# Interface mutations in a minibinder against a DUF6968 protein

The target is a DUF6968 family protein from Bradyrhizobium.

Target sequence: MLWNERALIEYEFNYGRQQRKAVARLGFPERDNAFEDEWVCSFQIEGLKDGRVRRARGADGLQALTIASMAVRGLLDRLKMIRVENEPYEVVFPRYLPFCFGVEFHRQLCQMVDECVTRKKRQISRRRSRRN

Starting binder sequence: MIEYLVEYYFSIPDEEYEKYLEKVDSGDITDDEIENFAAYLFDPDVIRKKFRENGLSDEEFKIFKRRFLGEN

A model of the two together, with the target as the first chain:
């Protein structure tokens, strides 16, 4: 299916040795009128052989958008040899800390990240103090 | 929980992905092979097989197919 809606994000990139042009797109999340409690968010990587428009579905608009974004990010992480002129794709399509192993494990991962960030901040502060 | 199957799917060990990475790292990868791997990732039969191999039910696959692939 061809893309036929306004995109929330259009992200141009090149991939592979020949630097083939491709576009990652996310649509605006919308309610699915056939299912009152279901939301749909379209996504695509145009320029791949199988670059058709796909639809993520969620219980609300944010969930549908998040699922679509995670799908695009997962593809981009695996394509390799990606080049962009502007923001790295990792900034545009963030990677989430996983919930698939439960909320308690997710919280543990968050604590590990916080500790790592704290160590980095201390390292930066020590370098500044040595220069003064 | 079911909405997190995308995260789980990308966390499953994948022998084809490891082979792919080796070719990328050695410089032996072609652009056609990159595109074929992208198609492999979205192939419902591949996804269903990986789910079964990792203890996920056919019901979980049907939900993933609907929510991630947009298919019935």
């Amino acid at each position: 299916m061809l893309w036929n809606e306004r995109a929330l994000i259009e992200y141009e990139f090149n991939y592979g040795r020949q630097q083939r042009k491709a576009v990652a797109r996310l649509g605006f999340p919308e309610r699915d009128n056939a299912f009152e409690d279901e939301w749909v968010c379209s996504f695509q990587i145009e320029g791949l052989k199988d670059g058709r428009v796909r639809r993520a579905r969620g219980a609300d608009g944010l969930q549908a958008l998040t699922i679509a974004s995670m799908a695009v990010r997962g593809l981009l992480d695996r394509l390799k040899m990606i080049r962009v002129e502007n923001e790295p794709y990792e900034v545009v399509f963030p990677r989430y800390l996983p919930f698939c192993f439960g909320v308690e494990f997710h919280r543990q991962l968050c604590q590990m990240v916080d500790e790592c960030v704290t160590r980095k901040k201390r390292q930066i502060s020590r370098r500044r103090s040595r220069r003064n | 929980m079911i909405e997190y199957l995308v995260e789980y799917y990308f966390s499953i060990p994948d022998e084809e992905y490891e082979k792919y990475l080796e070719k990328v790292d050695s410089g032996d990868i072609t652009d056609d092979e990159i595109e074929n791997f992208a198609a492999y990732l979205f192939d419902p039969d591949v996804i269903r097989k990986k789910f079964r191999e990792n203890g996920l039910s056919d019901e979980e696959f049907k939900i993933f197919k609907r929510r991630f692939l947009g298919e019935n």

All structures and binding effects described here are computed predictions, not experimental measurements.

## Polar contacts and the helices around them

The first mutant changes binder glutamate 3 to glycine, leucine 21 to isoleucine and glutamate 35 to lysine. Predicted affinity is far lower than for the starting design, and no reliable complex emerges. Glu35 originally hydrogen-bonds to the target's Tyr15 and Lys49 backbone and forms a salt bridge with its Arg20, so lysine probably meets repulsion. Glycine may also weaken helix 1 beside target Gln63.

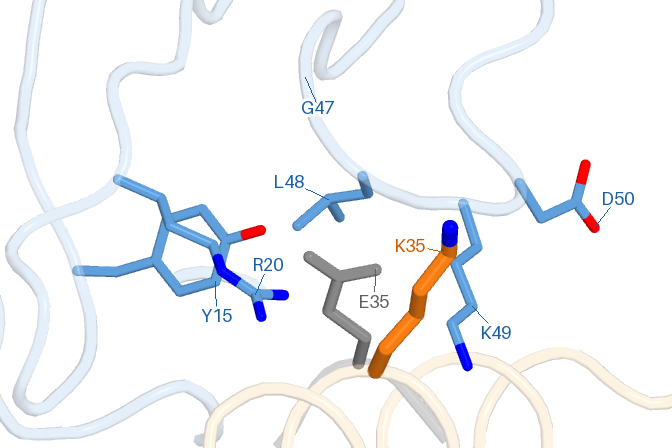
Glutamate 35 to lysine, overlaid on the earlier pose near target Tyr15, Arg20 and Lys49, with the old side chain gray, the new one orange and target residues blue. These views use one predicted model apiece and draw its polar contacts as dashes; only those that persist from model to model count as bonds in the text.

Changing glutamate 60 to glutamine leaves predicted affinity essentially unchanged. Neither side chain in this helix 5 position makes lasting contact with the target, and the starting sequence remains the working design.

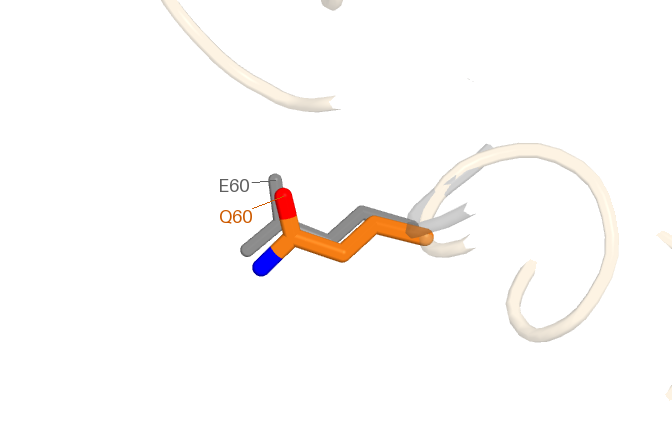
Glutamate 60 to glutamine, with no target residue near enough to draw.

With tyrosine 4 to histidine, valine 24 to aspartate and isoleucine 34 to valine, predicted affinity is lower. His4 adds hydrogen bonds to the backbone of target Phe99 and Cys100, Asp24 pairs with target Lys80, and Val34 still meets target Tyr15 and Leu79. These contacts do not explain the decline, although binder Leu41 does lose touch with target Leu75.

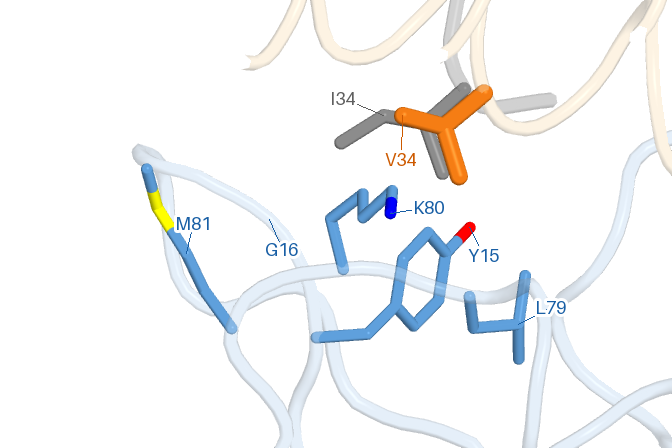
Isoleucine 34 to valine beside target Tyr15, Leu79 and Lys80.

The next mutant combines tyrosine 8 to proline, asparagine 36 to leucine and leucine 69 to tyrosine. Its predicted affinity is much lower, and its placement on the target is uncertain. Tyr8 had rested against target Cys100 and Phe101, and proline, which lacks a backbone NH, is likely to disrupt helix 1. Leucine also cannot reproduce the hydrogen bond from the Asn36 side chain to target Lys49.

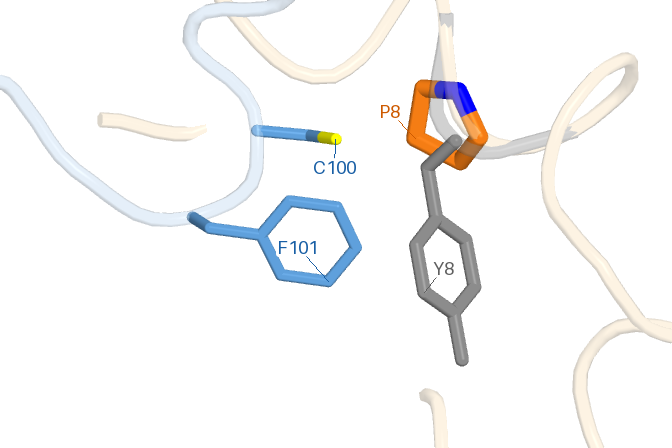
Tyrosine 8 to proline beside target Cys100 and Phe101.

Glutamate 7 to glutamine, glutamate 35 to aspartate and arginine 67 to histidine together give higher predicted affinity, and this mutant becomes the working design. Gln7 lies more extensively along the target's Pro98–Cys100 loop, hydrogen-bonding to the backbone of Leu97 and Phe99. Asp35 keeps the negative charge and the links to target Tyr15 and Arg20. His67 retains the main-chain bond with target Arg57 and fits more closely against it. Removing a positive charge beside that arginine may help, but no mutation can be credited separately.

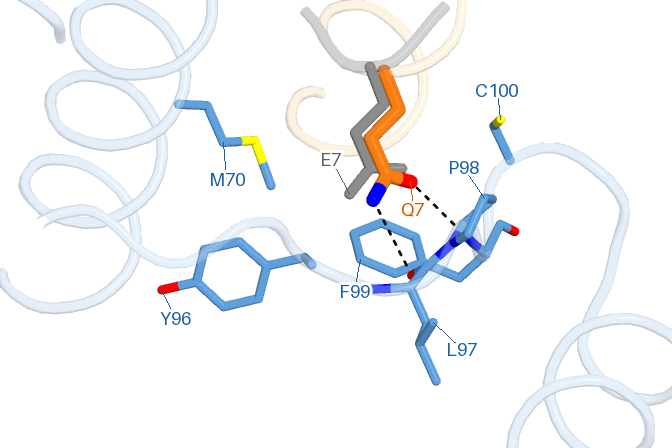
Glutamate 7 to glutamine among target Met70 and residues Tyr96 to Cys100.

## The target's central helix and arginine-bearing edge

Predicted affinity stays about level when phenylalanine 10 is changed to lysine, and the mutation is not kept. Phe10 lies against target Gly74 and Arg78, whereas Lys10 makes no persistent contact. The tolerance suggests that the ring contributes less than its position implies.

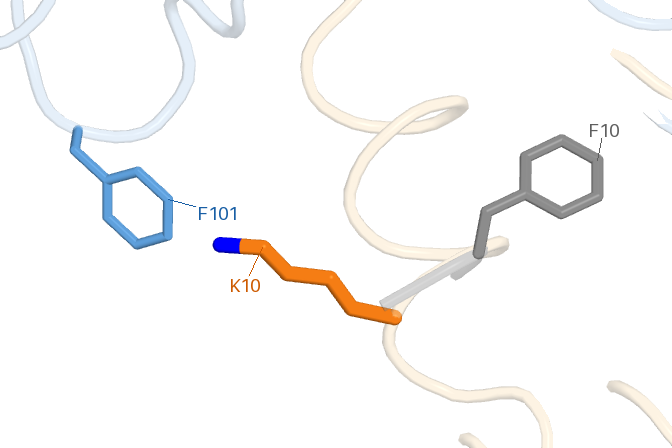
Phenylalanine 10 to lysine near target Phe101, with the old binder overlaid on the new pose.

Combining tyrosine 17 to methionine, phenylalanine 42 to aspartate and arginine 66 to aspartate makes predicted affinity far lower, with no dependable binding geometry. Phe42 had nestled among target Phe43, Arg54 and Leu75, a largely nonpolar site where burying a carboxylate should be costly. The mutant also replaces the Tyr17 ring beside target Arg78 and the Arg66 charge that pairs with target Glu38, so the damage may be shared.

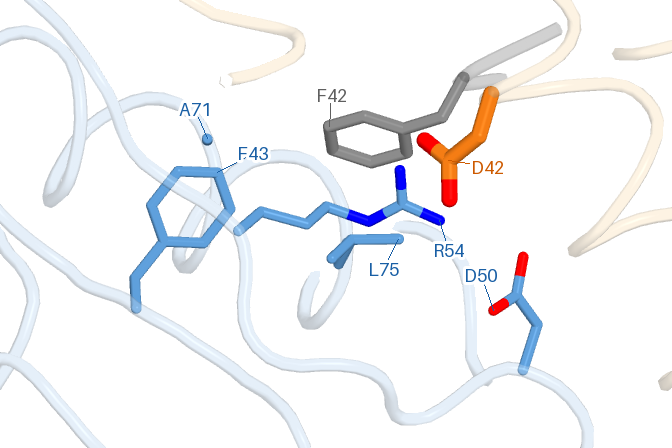
Phenylalanine 42 to aspartate, overlaid on the earlier pose near target Phe43, Arg54, Ala71 and Leu75.

On its own, aspartate 32 to lysine lowers predicted affinity. The salt bridge to target Arg20 disappears, Lys32 finds no regular partner, and the binder shifts, separating its Glu3 from target Gln63. This isolated charge reversal suggests that helix 3 benefits from being acidic where it faces Arg20.

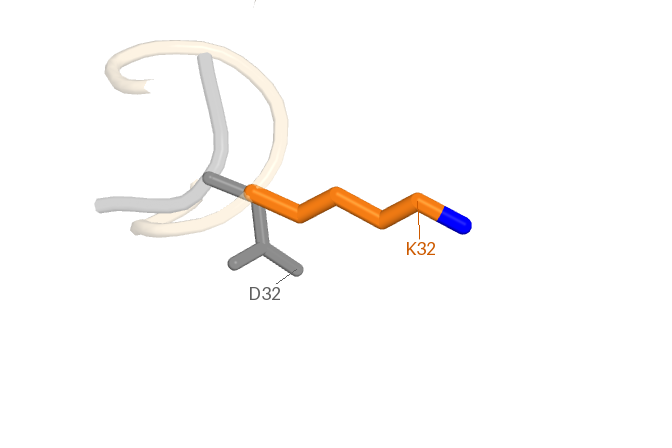
Aspartate 32 to lysine, with the old binder overlaid on the new pose and no target residue within drawing range.

Predicted affinity is higher with isoleucine 29 to valine, which is carried into the working design. In the preceding model Ile29, in the loop before helix 3, only grazes target Arg17 and Met81, whereas Val29 makes a backbone hydrogen bond to Arg17. Binder Phe10, Leu41 and Phe42 also gain contact with target Met70, Gly74 and Ala71, respectively, while helix 1 gives up some contact with the Phe99 loop. The smaller side chain may let the binder settle more closely onto the target helix.

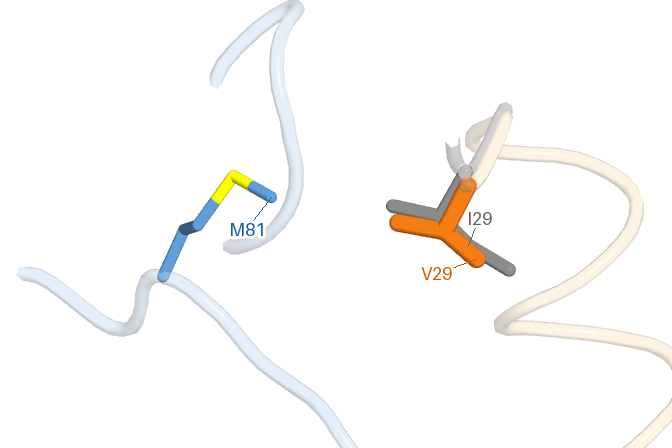
Isoleucine 29 to valine beside target Met81.

A mutant carrying glutamate 22 to lysine, asparagine 36 to aspartate and glutamate 60 to aspartate has lower predicted affinity. Asp36 gains a salt bridge with target Lys49, and positions 22 and 60 remain out of steady contact. However, binder Phe10 and Leu41 lose their hold on target Met70 and Gly74, which may outweigh an exposed ion pair.

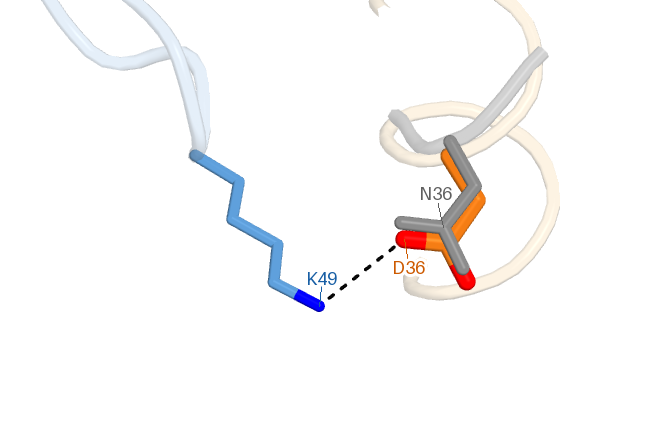
Asparagine 36 to aspartate beside target Lys49.

## The two ends of the binder

Aspartate 28 to glutamine, arginine 66 to aspartate and histidine 67 to aspartate jointly lower predicted affinity. Position 28 stays at the fringe of target Arg17. In helix 5, Asp66 forfeits the salt bridge to target Glu38, and Asp67 puts a like charge near that glutamate while keeping the backbone bond to target Arg57. Acidic residues therefore seem poorly matched here, despite the nearby arginine.

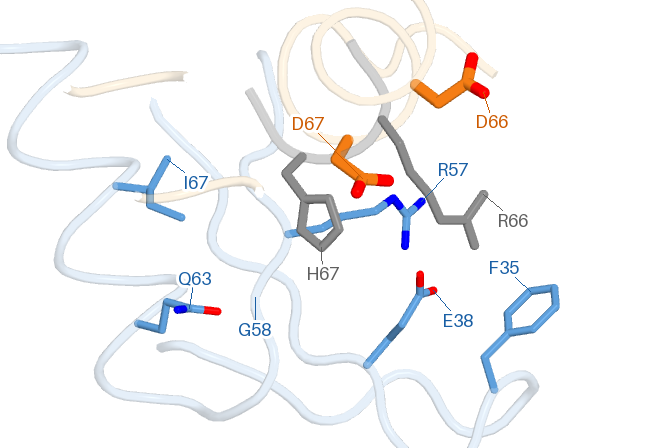
Histidine 67 to aspartate and arginine 66 to aspartate near target Phe35, Glu38 and Arg57.

Tyrosine 4 to aspartate, phenylalanine 37 to methionine and phenylalanine 68 to valine yield higher predicted affinity, and all three enter the working design. Where Tyr4 simply leaned on target Cys100, Asp4 hydrogen-bonds to target Tyr96 and the backbone of Phe99 and Cys100. Binder Glu3 and Gln7 also engage Tyr96. Met37 gives up the contact with target Arg78, and Val68 touches target Ile67 instead of Ala71. The polar network is a plausible source of the gain, but it is not isolated, and His4 made similar backbone bonds in a mutant that fared worse.

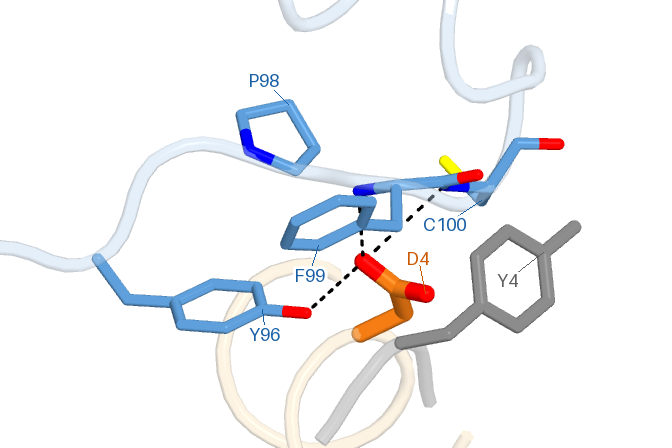
Tyrosine 4 to aspartate beside target Tyr96, Pro98, Phe99 and Cys100.

Predicted affinity is far lower after changing isoleucine 34 to leucine, asparagine 36 to arginine and leucine 69 to lysine. Ile34 had fitted against target Tyr15 and Leu79, but Leu34 only brushes its neighbors, and Arg36 finds no stable partner. Lys69 bonds to the backbone of target Arg55 but loses leucine's contact with Arg54. The binder shifts, and its Asp4 leaves target Tyr96. Both altered side-chain shape and added positive charge near basic target residues could contribute.

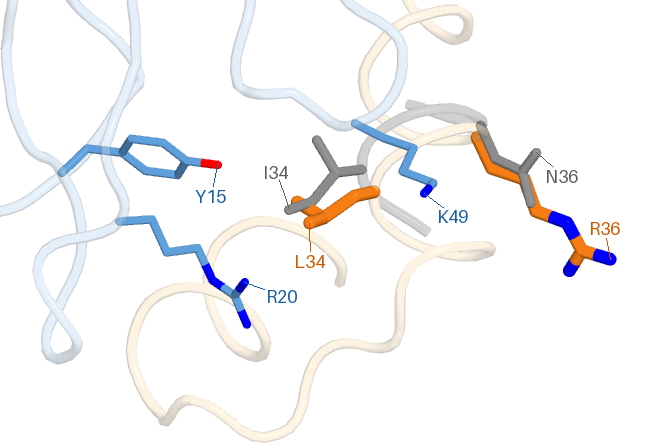
Isoleucine 34 to leucine and asparagine 36 to arginine near target Tyr15, Arg20 and Lys49, with the old binder overlaid on the new pose.

The combination of isoleucine 2 to leucine, valine 29 to alanine and histidine 67 to tyrosine also has much lower predicted affinity. Leu2 still touches target Ile67, Ala29 keeps the backbone bond to target Arg17, and Tyr67 adds a hydrogen bond to target Glu38. Elsewhere, binder Gln7 loses contacts with target Tyr96 and Pro98, and binder Lys50 approaches the like-charged target Arg78. The local contacts offer little explanation for so large a drop.

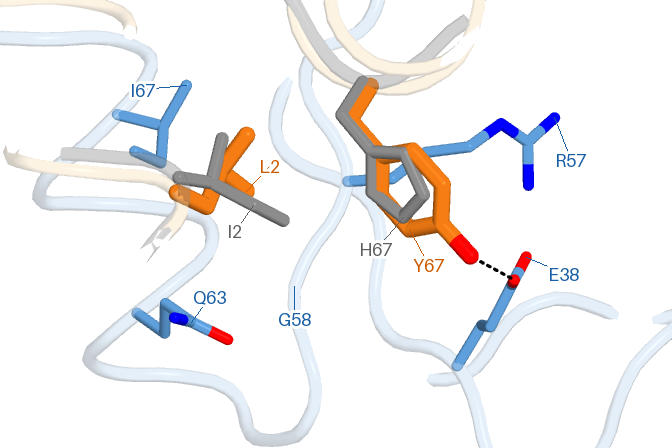
Histidine 67 to tyrosine and isoleucine 2 to leucine near target Glu38, Arg57, Gln63 and Ile67.

## Side chains against the target's loops and strands

Glutamine 7 to methionine makes no appreciable difference to predicted affinity and is not adopted. Met7 loses the hydrogen bond to the backbone of target Tyr96 but still lies against Tyr96 and Pro98. That bond appears dispensable when a similarly sized side chain covers the same surface.

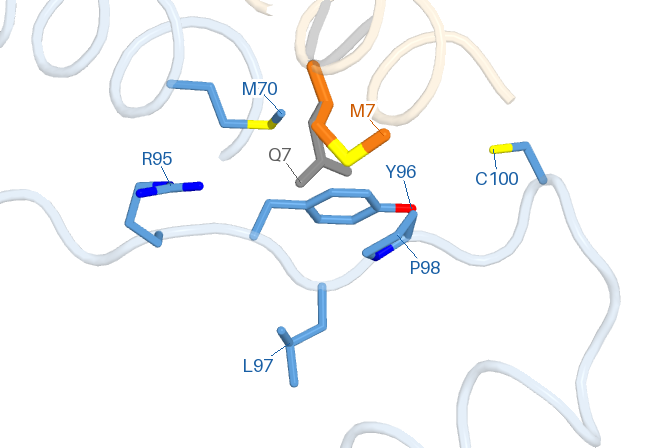
Glutamine 7 to methionine near target Met70, Tyr96 and Pro98.

With phenylalanine 10 to isoleucine, tyrosine 17 to histidine and isoleucine 34 to glutamine, predicted affinity is far lower. Ile10 scarcely reaches target Gly74 and Arg78, His17 stays against Arg78 and bonds to its backbone, and Gln34 keeps target Tyr15 but loses Leu79. Because lysine was tolerated at position 10, the lost ring seems an insufficient explanation. A polar residue at the hydrophobic position 34 is a reasonable suspect, though the mutations are not separated.

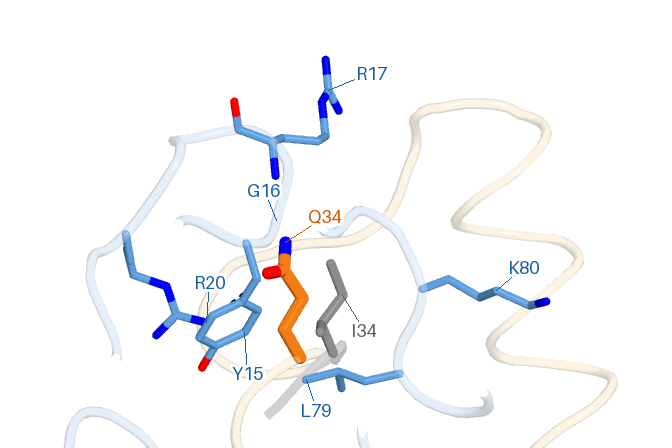
Isoleucine 34 to glutamine near target Tyr15, Arg20 and Leu79.

Leucine 69 to asparagine gives lower predicted affinity. Asn69 hydrogen-bonds to target Arg54 instead of lying against it, while binder Leu41 and Phe42 lose contact with target Leu75 and Phe43, respectively. The new bond apparently does not compensate for the looser nonpolar fit.

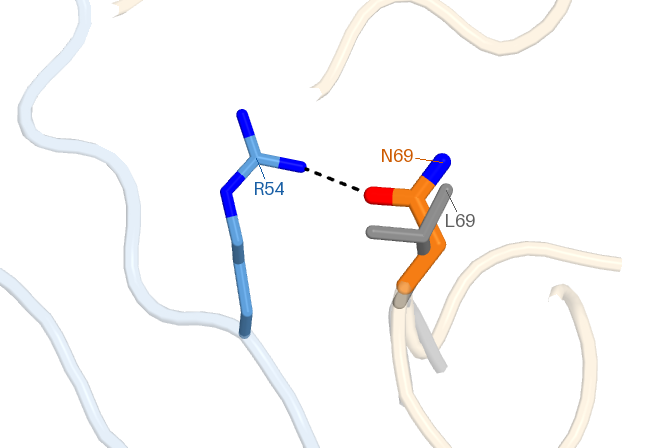
Leucine 69 to asparagine beside target Arg54.

## The resulting interface

The best design carries tyrosine 4 to aspartate, glutamate 7 to glutamine, isoleucine 29 to valine, glutamate 35 to aspartate, phenylalanine 37 to methionine, arginine 67 to histidine and phenylalanine 68 to valine. Its predicted affinity is far higher than that of the starting design, and its interface is modelled with confidence.

Final binder sequence: MIEDLVQYYFSIPDEEYEKYLEKVDSGDVTDDEIDNMAAYLFDPDVIRKKFRENGLSDEEFKIFKRHVLGEN

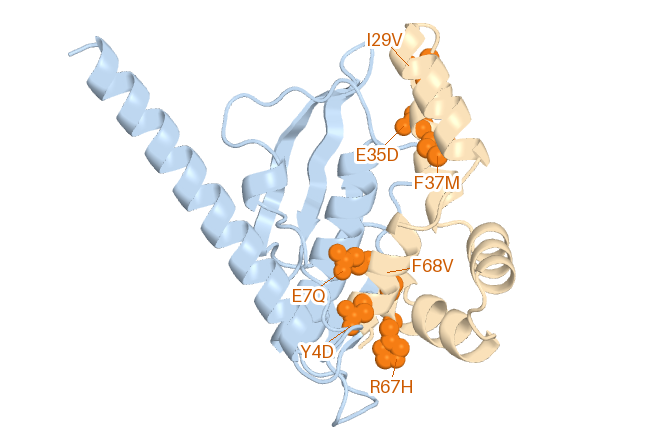
The final complex, with the target pale blue, the binder pale orange and side chains that differ from the start shown as orange spheres.

## What the target favors

The predictions favor a hydrophobic center on helix 3, with binder Leu41 and Phe42 covering target Leu75 and Phe43, and Ile34 against target Tyr15 and Leu79. Every replacement of Ile34 fares worse, though always alongside other mutations. Next to this center, they favor acidic side chains at binder positions 32 and 35, facing target Arg20, and valine at position 29, whose backbone meets target Arg17.

In helix 1, the favored arrangement has Asp4 bonding to the target's Tyr96–Cys100 loop and glutamine or methionine at position 7, while position 10 tolerates lysine. In helix 5, it has Arg66 paired with target Glu38, His67 along target Arg57 and nonpolar Leu69 against target Arg54.

Single mutations argue against lysine at binder position 32 and asparagine at 69. Combined mutants argue less directly against positive charge at 35 and 36, negative charge at 42, 66 and 67, and glycine or proline within helix 1. An extra hydrogen bond or salt bridge does not reliably raise predicted affinity, especially when nonpolar contact is lost elsewhere.